The target is an NTP pyrophosphohydrolase from Actinomyces.

Target sequence: HFALAVWALPDGMTHMDEVPESSPAQATYIQCGGSTKAMSVEIRVTHEDDSYEHYAVAREPVTDPAAWTTITWDNGGPEPFSLRPHPEEVFTGEQAAPVFRAYIEDGALPPAELLRRLDV

Starting nanobody, numbered sequentially along the chain: QVQLVESGGGLVQAGGSLRLSCAASGINISYFFMAWYRQDPGKQRALVARILPRNYANYDDSVKGRFTISRDNAKNTVHLQMNSLKPEDTAVYYCNAIFSLGATQYWGQGTQVTVSS

Folding the sequences together gives this model.
């Protein structure tokens, strides 16, 4: 079980240590968590005016908005973490890799129909 | 067991300051969105300030410039420095922790802040 986060670095920077704490870049990232068999992928975009979008990512468009599943994982704490994604929002590691690759290489987000806004 | 324990609330005159503290146990706050919420009678809890794992902070417009959220990961504590307090700031303040994937969340018991005119 694991969580992995990748931050989008501002132009001209090579390390997050160079990024000021007040920069929106500190709050712009892609993250996954769970197991290699079942994980969620979330993207947060924070803008210069402090507005933001936080998304759950799907592999395929959600067909039943009332259908939910649960991902849990043990991070060594007293209670496991849990998420309530739609079934289409559950990835294997192999399924998540192209999403991370596009983000890392191109700064690309998935198409809008694969993004569900979260109020976090 | 996960616990968030608030302290530092109380009665203060308008224009004064308070420093709220939230001591966490059972989680490592460095991986969490940490936040302070307030609750007025008959209303839902409202976000006052949030600090993300890399210390980026968001504030409600009504408190910008007066309140500062901060974290001390070594002591596993979060603080809200409340300056230039107004009677309108009177509320119960709650510490909140949400894991950064937005799933698991924890709440403290709340601490009363009362600002007299």
């Amino acid at each position: 079980h694991f969580a992995l986060a990748v931050w989008a670095l501002p132009d001209g920077m090579t390390h997050m240590d160079e990024v000021p704490e007040s920069s929106p870049a500190q709050a712009t990232y892609i993250q996954c968590g769970g197991s290699t068999k079942a994980m969620s992928v979330e993207i947060r975009v924070t803008h210069e005016d402090d507005s933001y979008e936080h998304y759950a990512v799907a592999r395929e468009p959600v067909t039943d908005p009332a259908a939910w599943t649960t991902i849990t994982w043990d991070n060594g704490g007293p209670e496991p973490f849990s998420l309530r994604p739609h079934p289409e929002e559950v990835f294997t590691g192999e399924q998540a890799a192209p999403v991370f690759r596009a983000y890392i290489e191109d700064g690309a987000l998935p198409p809008a129909e694969l993004l569900r806004r979260l109020d976090v | 067991q996960v616990q968030l324990v608030e302290s530092g609330g109380g009665l203060v005159q308008a224009g004064g300051s308070l420093r709220l503290s939230c001591a966490a146990s059972g989680i490592n706050i460095s991986y969490f969105f940490m936040a302070w919420y307030r609750q007025d009678p008959g209303k839902q809890r409202a976000l006052v300030a949030r600090i993300l794992p890399r210390n980026y902070a968001n504030y409600d417009d009504s408190v910008k410039g007066r309140f500062t959220i901060s974290r001390d990961n070594a002591k596993n504590t979060v603080h809200l420095q409340m300056n230039s307090l107004k009677p309108e700031d009177t509320a119960v303040y709650y510490c909140n922790a949400i894991f950064s994937l937005g799933a698991t969340q924890y709440w403290g018991q709340g601490t009363q802040v009362t600002v007299s005119s």

All structures and outcomes here are computed predictions, untested at the bench.

## Step 1: N58K, F99L, L101M

N58K changes a CDR2 residue that grazes target R44 and D50. In CDR3, F99L replaces a ring lying against target W73 and F81, and L101M a leucine nestled among target Q31–G33, E42, W73 and L83. Predicted binding is essentially unchanged, so the starting design remains the incumbent, the best so far.

K58 hydrogen-bonds to target D50's backbone, L99 keeps both aromatic partners, and M101 adds target S40 and V41. Binder S100 loses its hydrogen bond to target Q31, perhaps offsetting the gains.

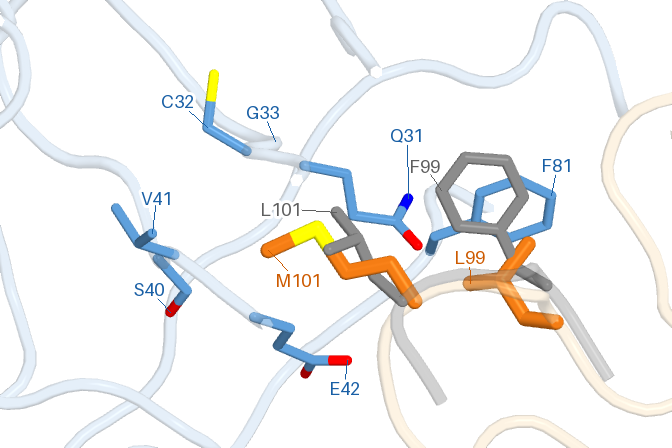
L101M and F99L near target Q31–G33, E42 and F81, with old side chains gray, new ones orange and target residues blue. Throughout, dashed lines are the polar contacts of just the one model drawn; the text counts only contacts that most of the models share.

## Step 2: F33L, Y56S, A103V

In CDR1, F33 touches target R44 and V120. CDR2's Y56 covers target S22–P24, A27 and T46 and hydrogen-bonds to D50, while CDR3's A103 meets target L83. Replacing all three is predicted to impair binding severely. The nanobody cannot be reliably placed, possibly in part because serine cannot cover tyrosine's broad footprint.

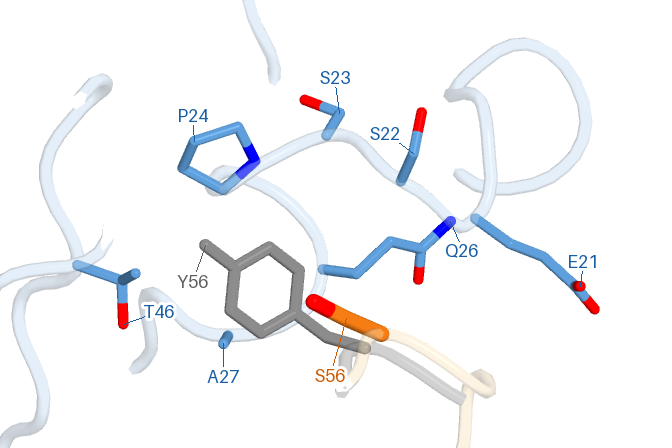
Y56S, overlaid on the incumbent's pose, beside target S22–P24, A27 and T46.

## Step 3: L52E

CDR2's L52 rests against target A27 and R44. With glutamate here, the predicted effect is negative. No dependable pose emerges, so contacts cannot explain why an acid near arginine fails to help in this background.

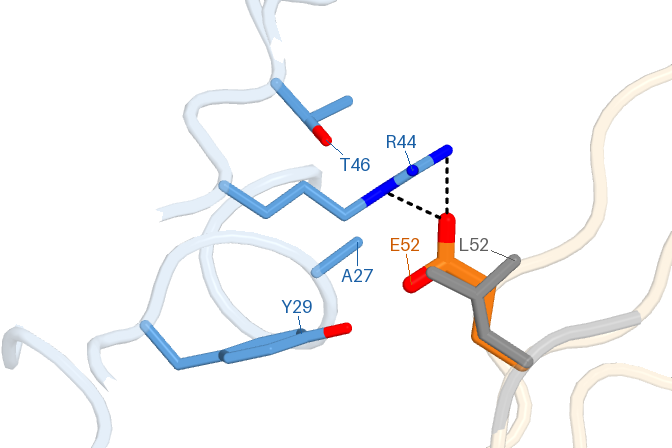
L52E beside target A27 and R44.

## Step 4: Y31F, L101M

CDR1's Y31 has no lasting target contact, while L101 lies along target Q31–G33. Expected affinity holds steady, and neither substitution is kept. F31 stays disengaged, and M101 trades target W73 for S40, apparently an even exchange between similar hydrophobic side chains.

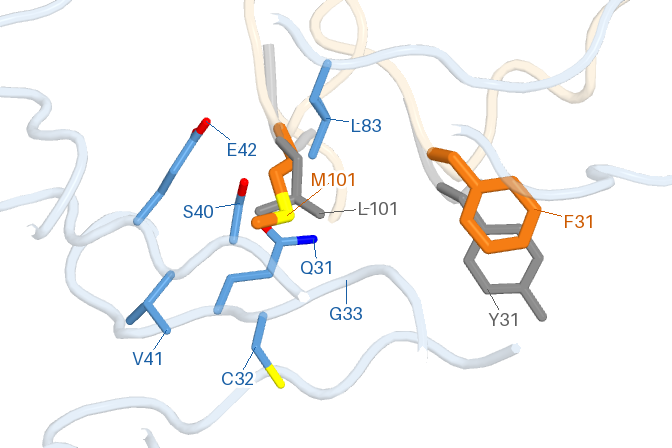
L101M and Y31F, with target Q31–G33, S40 and L83.

## Step 5: L52D, R54H, N58Q

Within CDR2, R54 leans on target W7, M16 and Q26, hydrogen-bonding to the last. L52 contacts target A27 and R44, and N58 is peripheral. The variant is a far poorer predicted binder. Its placement is uncertain; shortening two contact residues may contribute.

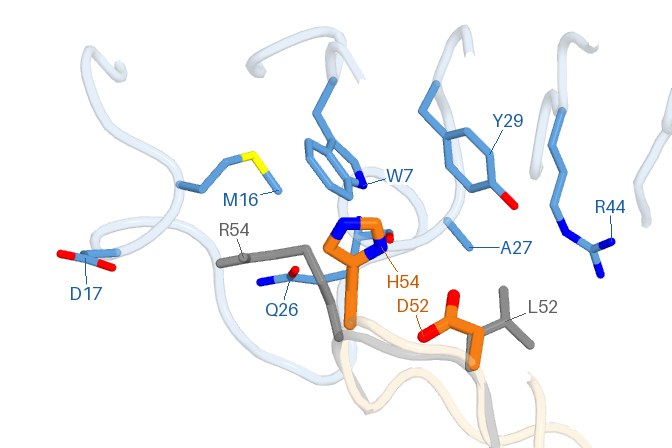
R54H and L52D, overlaid on the incumbent's pose, near target W7, Q26 and R44.

## Step 6: R54E

This substitution reverses the charge facing target W7, M16 and Q26. It is expected to reduce affinity sharply, and no convincing complex results. Glutamate probably cannot replace arginine's reach, hydrogen-bond donors or attraction to aromatic rings.

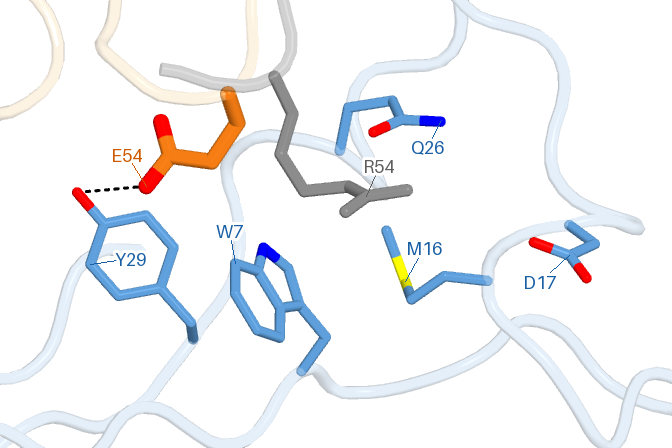
R54E beside target W7, M16 and Q26.

## Step 7: R54F, Y56F, F99M

R54 and Y56 hydrogen-bond to target Q26 and D50 respectively, and F99 adjoins target W73 and F81. The predicted effect is strongly negative. The binding geometry is unresolved, but phenylalanine can make neither side-chain hydrogen bond, a plausible cost.

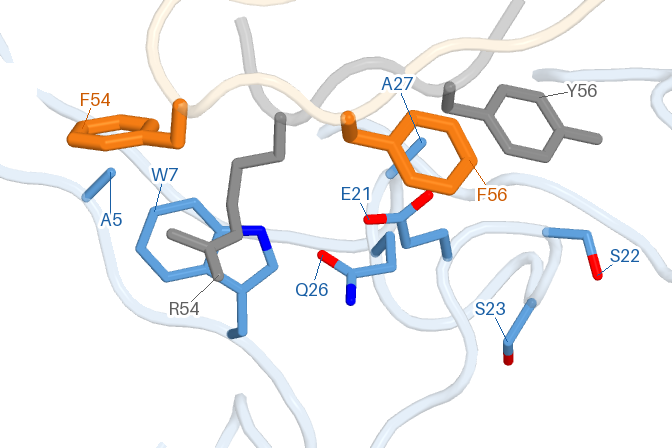
Y56F and R54F near target W7, S22, S23 and Q26.

## Step 8: L52Q, S100E

L52 sits against target A27 and R44, while CDR3's S100 hydrogen-bonds to target Q31. Together, the substitutions are predicted to impair binding.

E100 preserves that bond, but Q52 loses target R44. Nearby, binder R54 loses packing against target M16 and Q26, and binder N55 its hydrogen bond to target E21, suggesting a loosened CDR2.

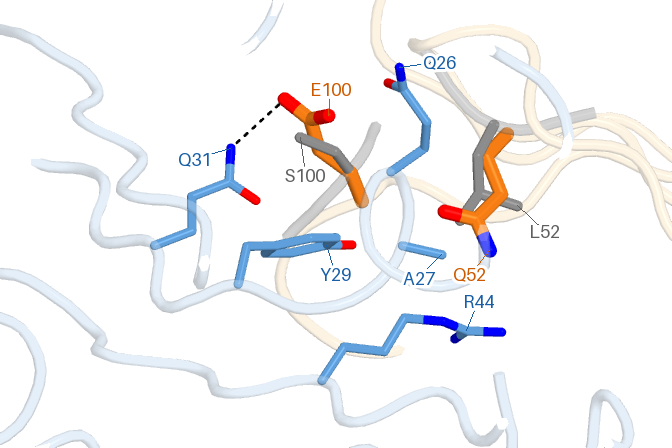
S100E and L52Q with target A27, Q31 and R44.

## Step 9: R54F, A103L

R54 spans target W7, M16 and Q26, and A103 touches target L83. This pair yields a poorer predicted binder.

F54 retains only target W7. L103 reaches target H54, L118 and V120 instead of L83, and binder T104 loses its hydrogen bond to target S82's backbone. The new packing seemingly cannot repay these losses.

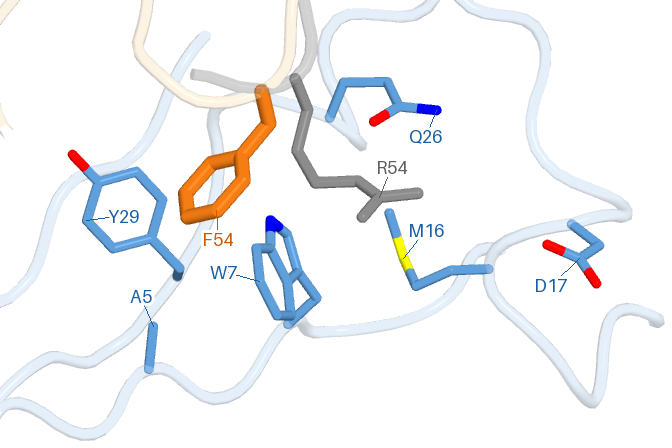
R54F near target W7, M16 and Q26.

## Step 10: L52D, A103G

Aspartate replaces the leucine against target A27 and R44, and glycine removes the methyl against target L83. A large reduction in affinity is expected. Lost nonpolar contact could contribute, but without a trustworthy pose the cause stays open.

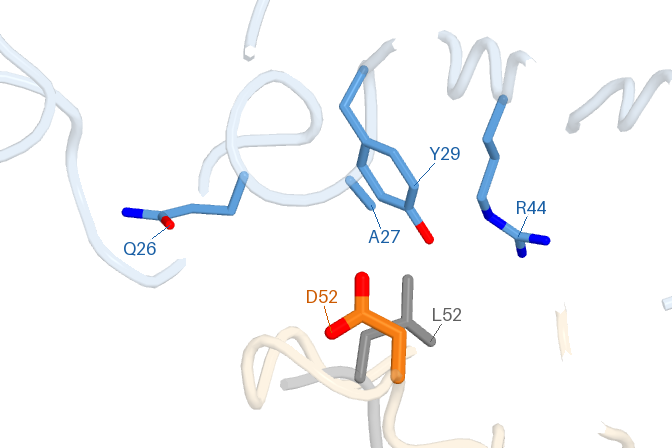
L52D beside target A27, Y29 and R44.

## Step 11: I98M, L101M

CDR3's I98 makes no consistent target contact, whereas L101 touches target Q31–G33, E42, W73 and L83. The two methionines are predicted to improve binding, and this design becomes the incumbent.

M98 reaches target V120, and M101 swaps target W73 for S40, although binder R50 now approaches the like-charged target R44. Since earlier variants containing L101M were neutral, M98's reach may matter, but it is never tested alone.

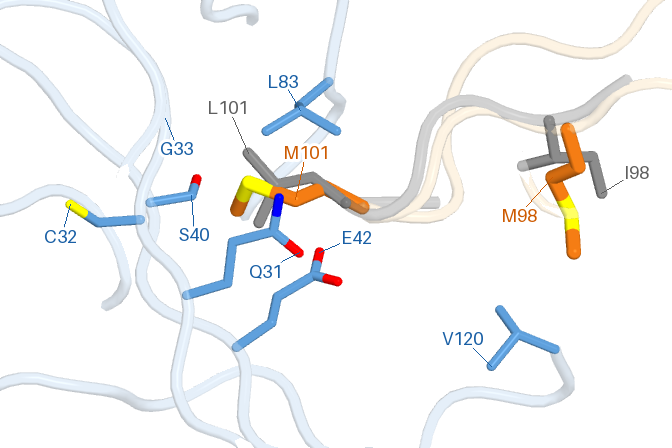
L101M and I98M with target Q31–G33, S40 and V120.

## Step 12: R54F

Phenylalanine again replaces the arginine contacting target W7, M16 and Q26, now as a lone substitution. The result is a much poorer predicted binder, with no settled pose. Hydrophobic bulk appears insufficient without arginine's polar tip.

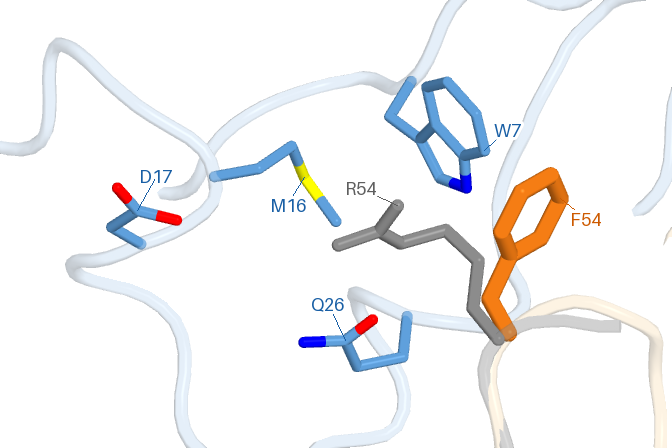
R54F with target W7, M16, D17 and Q26.

## Step 13: F99L, T104G

In CDR3, F99 contacts target W73 and F81, and T104 hydrogen-bonds to target S82's backbone. The predicted effect is negative. L99 keeps both partners and binder Y106 gains target F81, but G104 only brushes S82. The missing bond and a floppier loop may contribute.

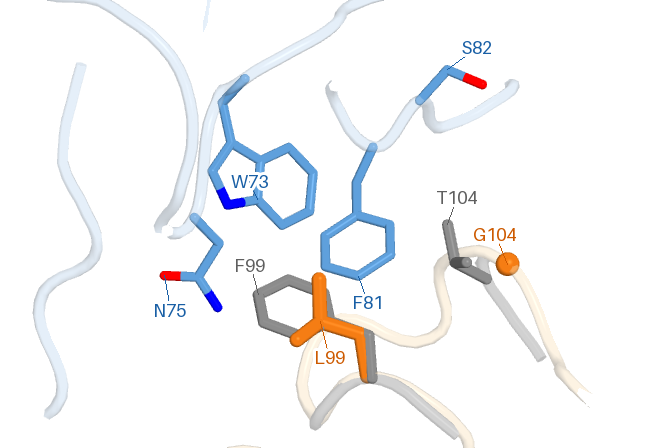
F99L and T104G near target W73, F81 and S82.

## Step 14: F33Q, L52V, Y56K

F33 and L52 both touch target R44, while Y56 spreads from target S22–P24 to D50. This combination is expected to reduce affinity greatly. No reliable arrangement is found; losing two aromatic surfaces is one possible reason.

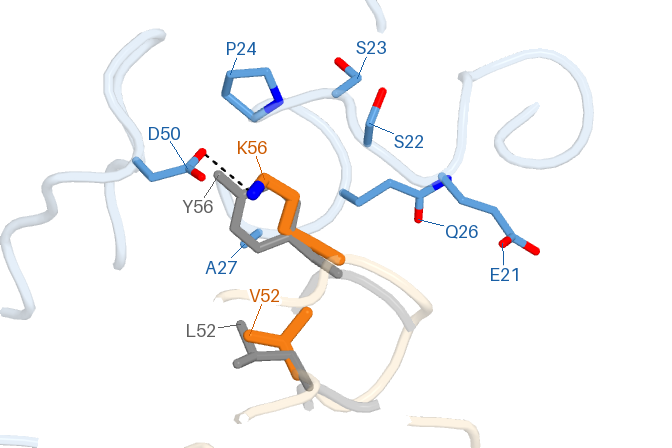
Y56K and L52V near target S22–P24, A27 and D50.

## Step 15: R54V, N55F, F99H

R54 and N55 hydrogen-bond to target Q26 and E21 respectively, and F99 meets target W73 and F81. The trio is predicted to impair binding heavily. The pose is indeterminate, though removing arginine and asparagine plausibly strips CDR2 of polar anchors.

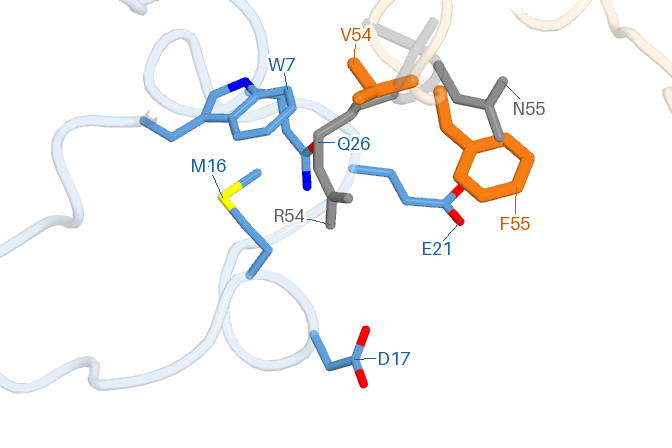
R54V and N55F beside target W7, E21 and Q26.

## Step 16: F33H, L52E, A103G

F33 lies against target R44, L52 against target A27 and R44, and A103 against target L83. The predicted effect is positive, and all three substitutions join the incumbent.

E52 forms a salt bridge with target R44, H33 contacts target V120, and G103 skims it. Binder Y31 gains target F81, while binder R50 and T104 lose hydrogen bonds to the target backbone. L52E alone was unfavorable in step 3, so its altered surroundings may be what lets the charges pair.

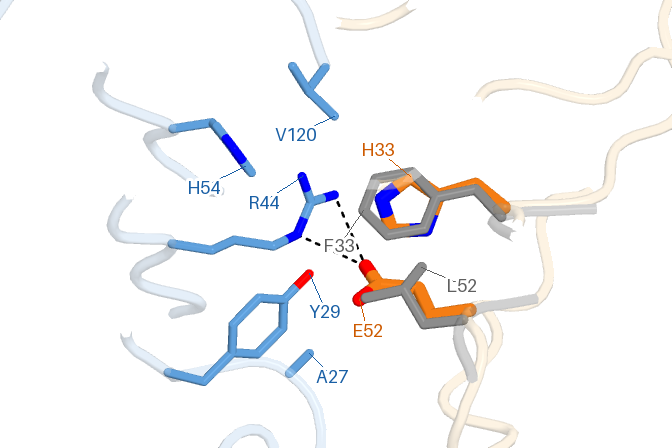
F33H and L52E with target A27, R44 and V120.

## Step 17: Y31T, R50E, G102H

Y31 touches target F81. CDR2's R50 sits near target R44 and hydrogen-bonds to target Y52, while CDR3's G102 bonds through its backbone to target E42. Expected affinity falls steeply, with no credible pose. Any relief of charge repulsion may be outweighed by lost contacts or crowding where glycine was.

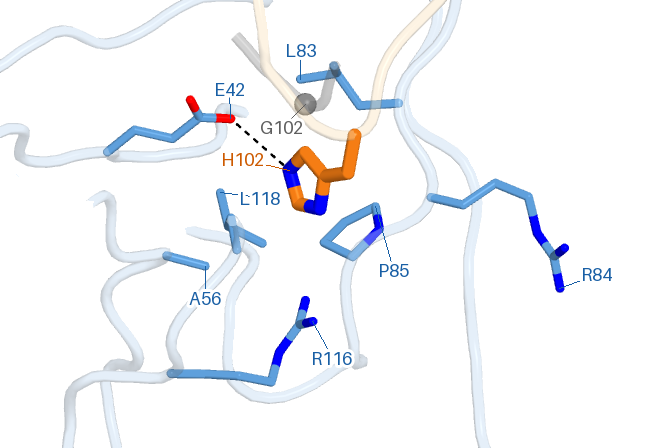
G102H near target E42, L83 and L118.

## Step 18: P53L

CDR2's P53 has no persistent target contact. Leucine here is expected to enhance affinity, and it is kept.

L53 only grazes target Y29. Binder S100 now bonds to target Q31 through its side chain instead of its backbone, and binder H33 leaves target V120. These contacts hardly explain the gain; removing proline's constraint may let the loop settle better.

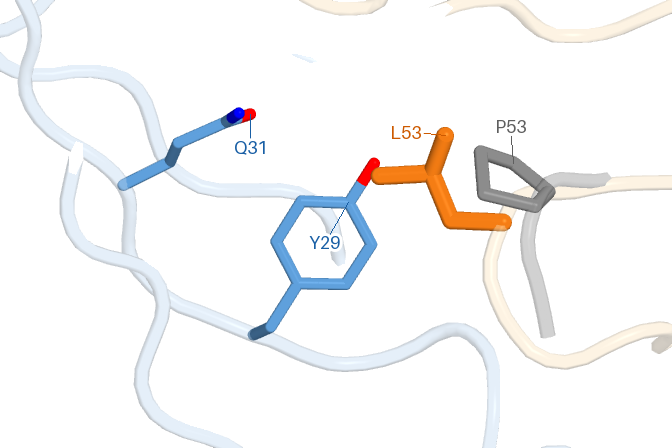
P53L beside target Y29 and Q31.

## What this target wants

The best design carries F33H, L52E, P53L, I98M, L101M and A103G, and is a far better predicted binder than the start, with a confidently modelled interface.

Final sequence: QVQLVESGGGLVQAGGSLRLSCAASGINISYFHMAWYRQDPGKQRALVARIELRNYANYDDSVKGRFTISRDNAKNTVHLQMNSLKPEDTAVYYCNAMFSMGGTQYWGQGTQVTVSS

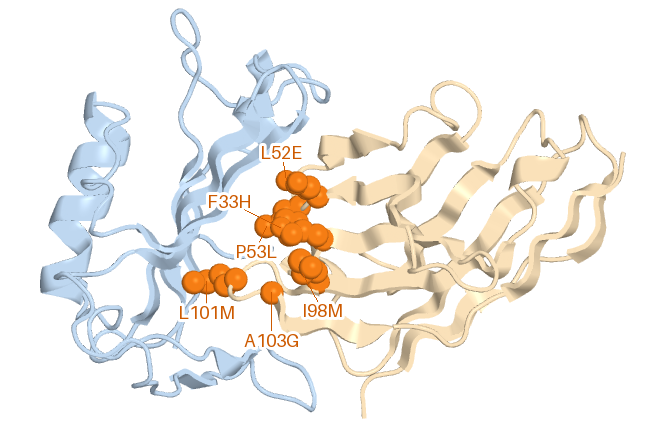
The final complex, with the target pale blue, the binder pale orange and substituted side chains as orange spheres.

In CDR2, the predictions favor arginine at 54 against target W7, M16 and Q26, tyrosine at 56 for broad packing and a hydrogen bond to target D50, and leucine over proline at 53. Glutamate at 52 can pair with target R44, but is favored only in the background containing binder H33, G103 and both methionines.

In CDR3, they favor hydrophobic side chains: M98 against target V120, F99 against target W73 and F81, and methionine or leucine at 101 along target Q31–G33. The binder's small S100 and G102 supply hydrogen bonds, and its aromatic Y31 and F32 cover target F81.

The models argue most clearly against replacing binder R54. Variants that lose Y56 or put aspartate at 52 also fare badly, though always alongside other substitutions.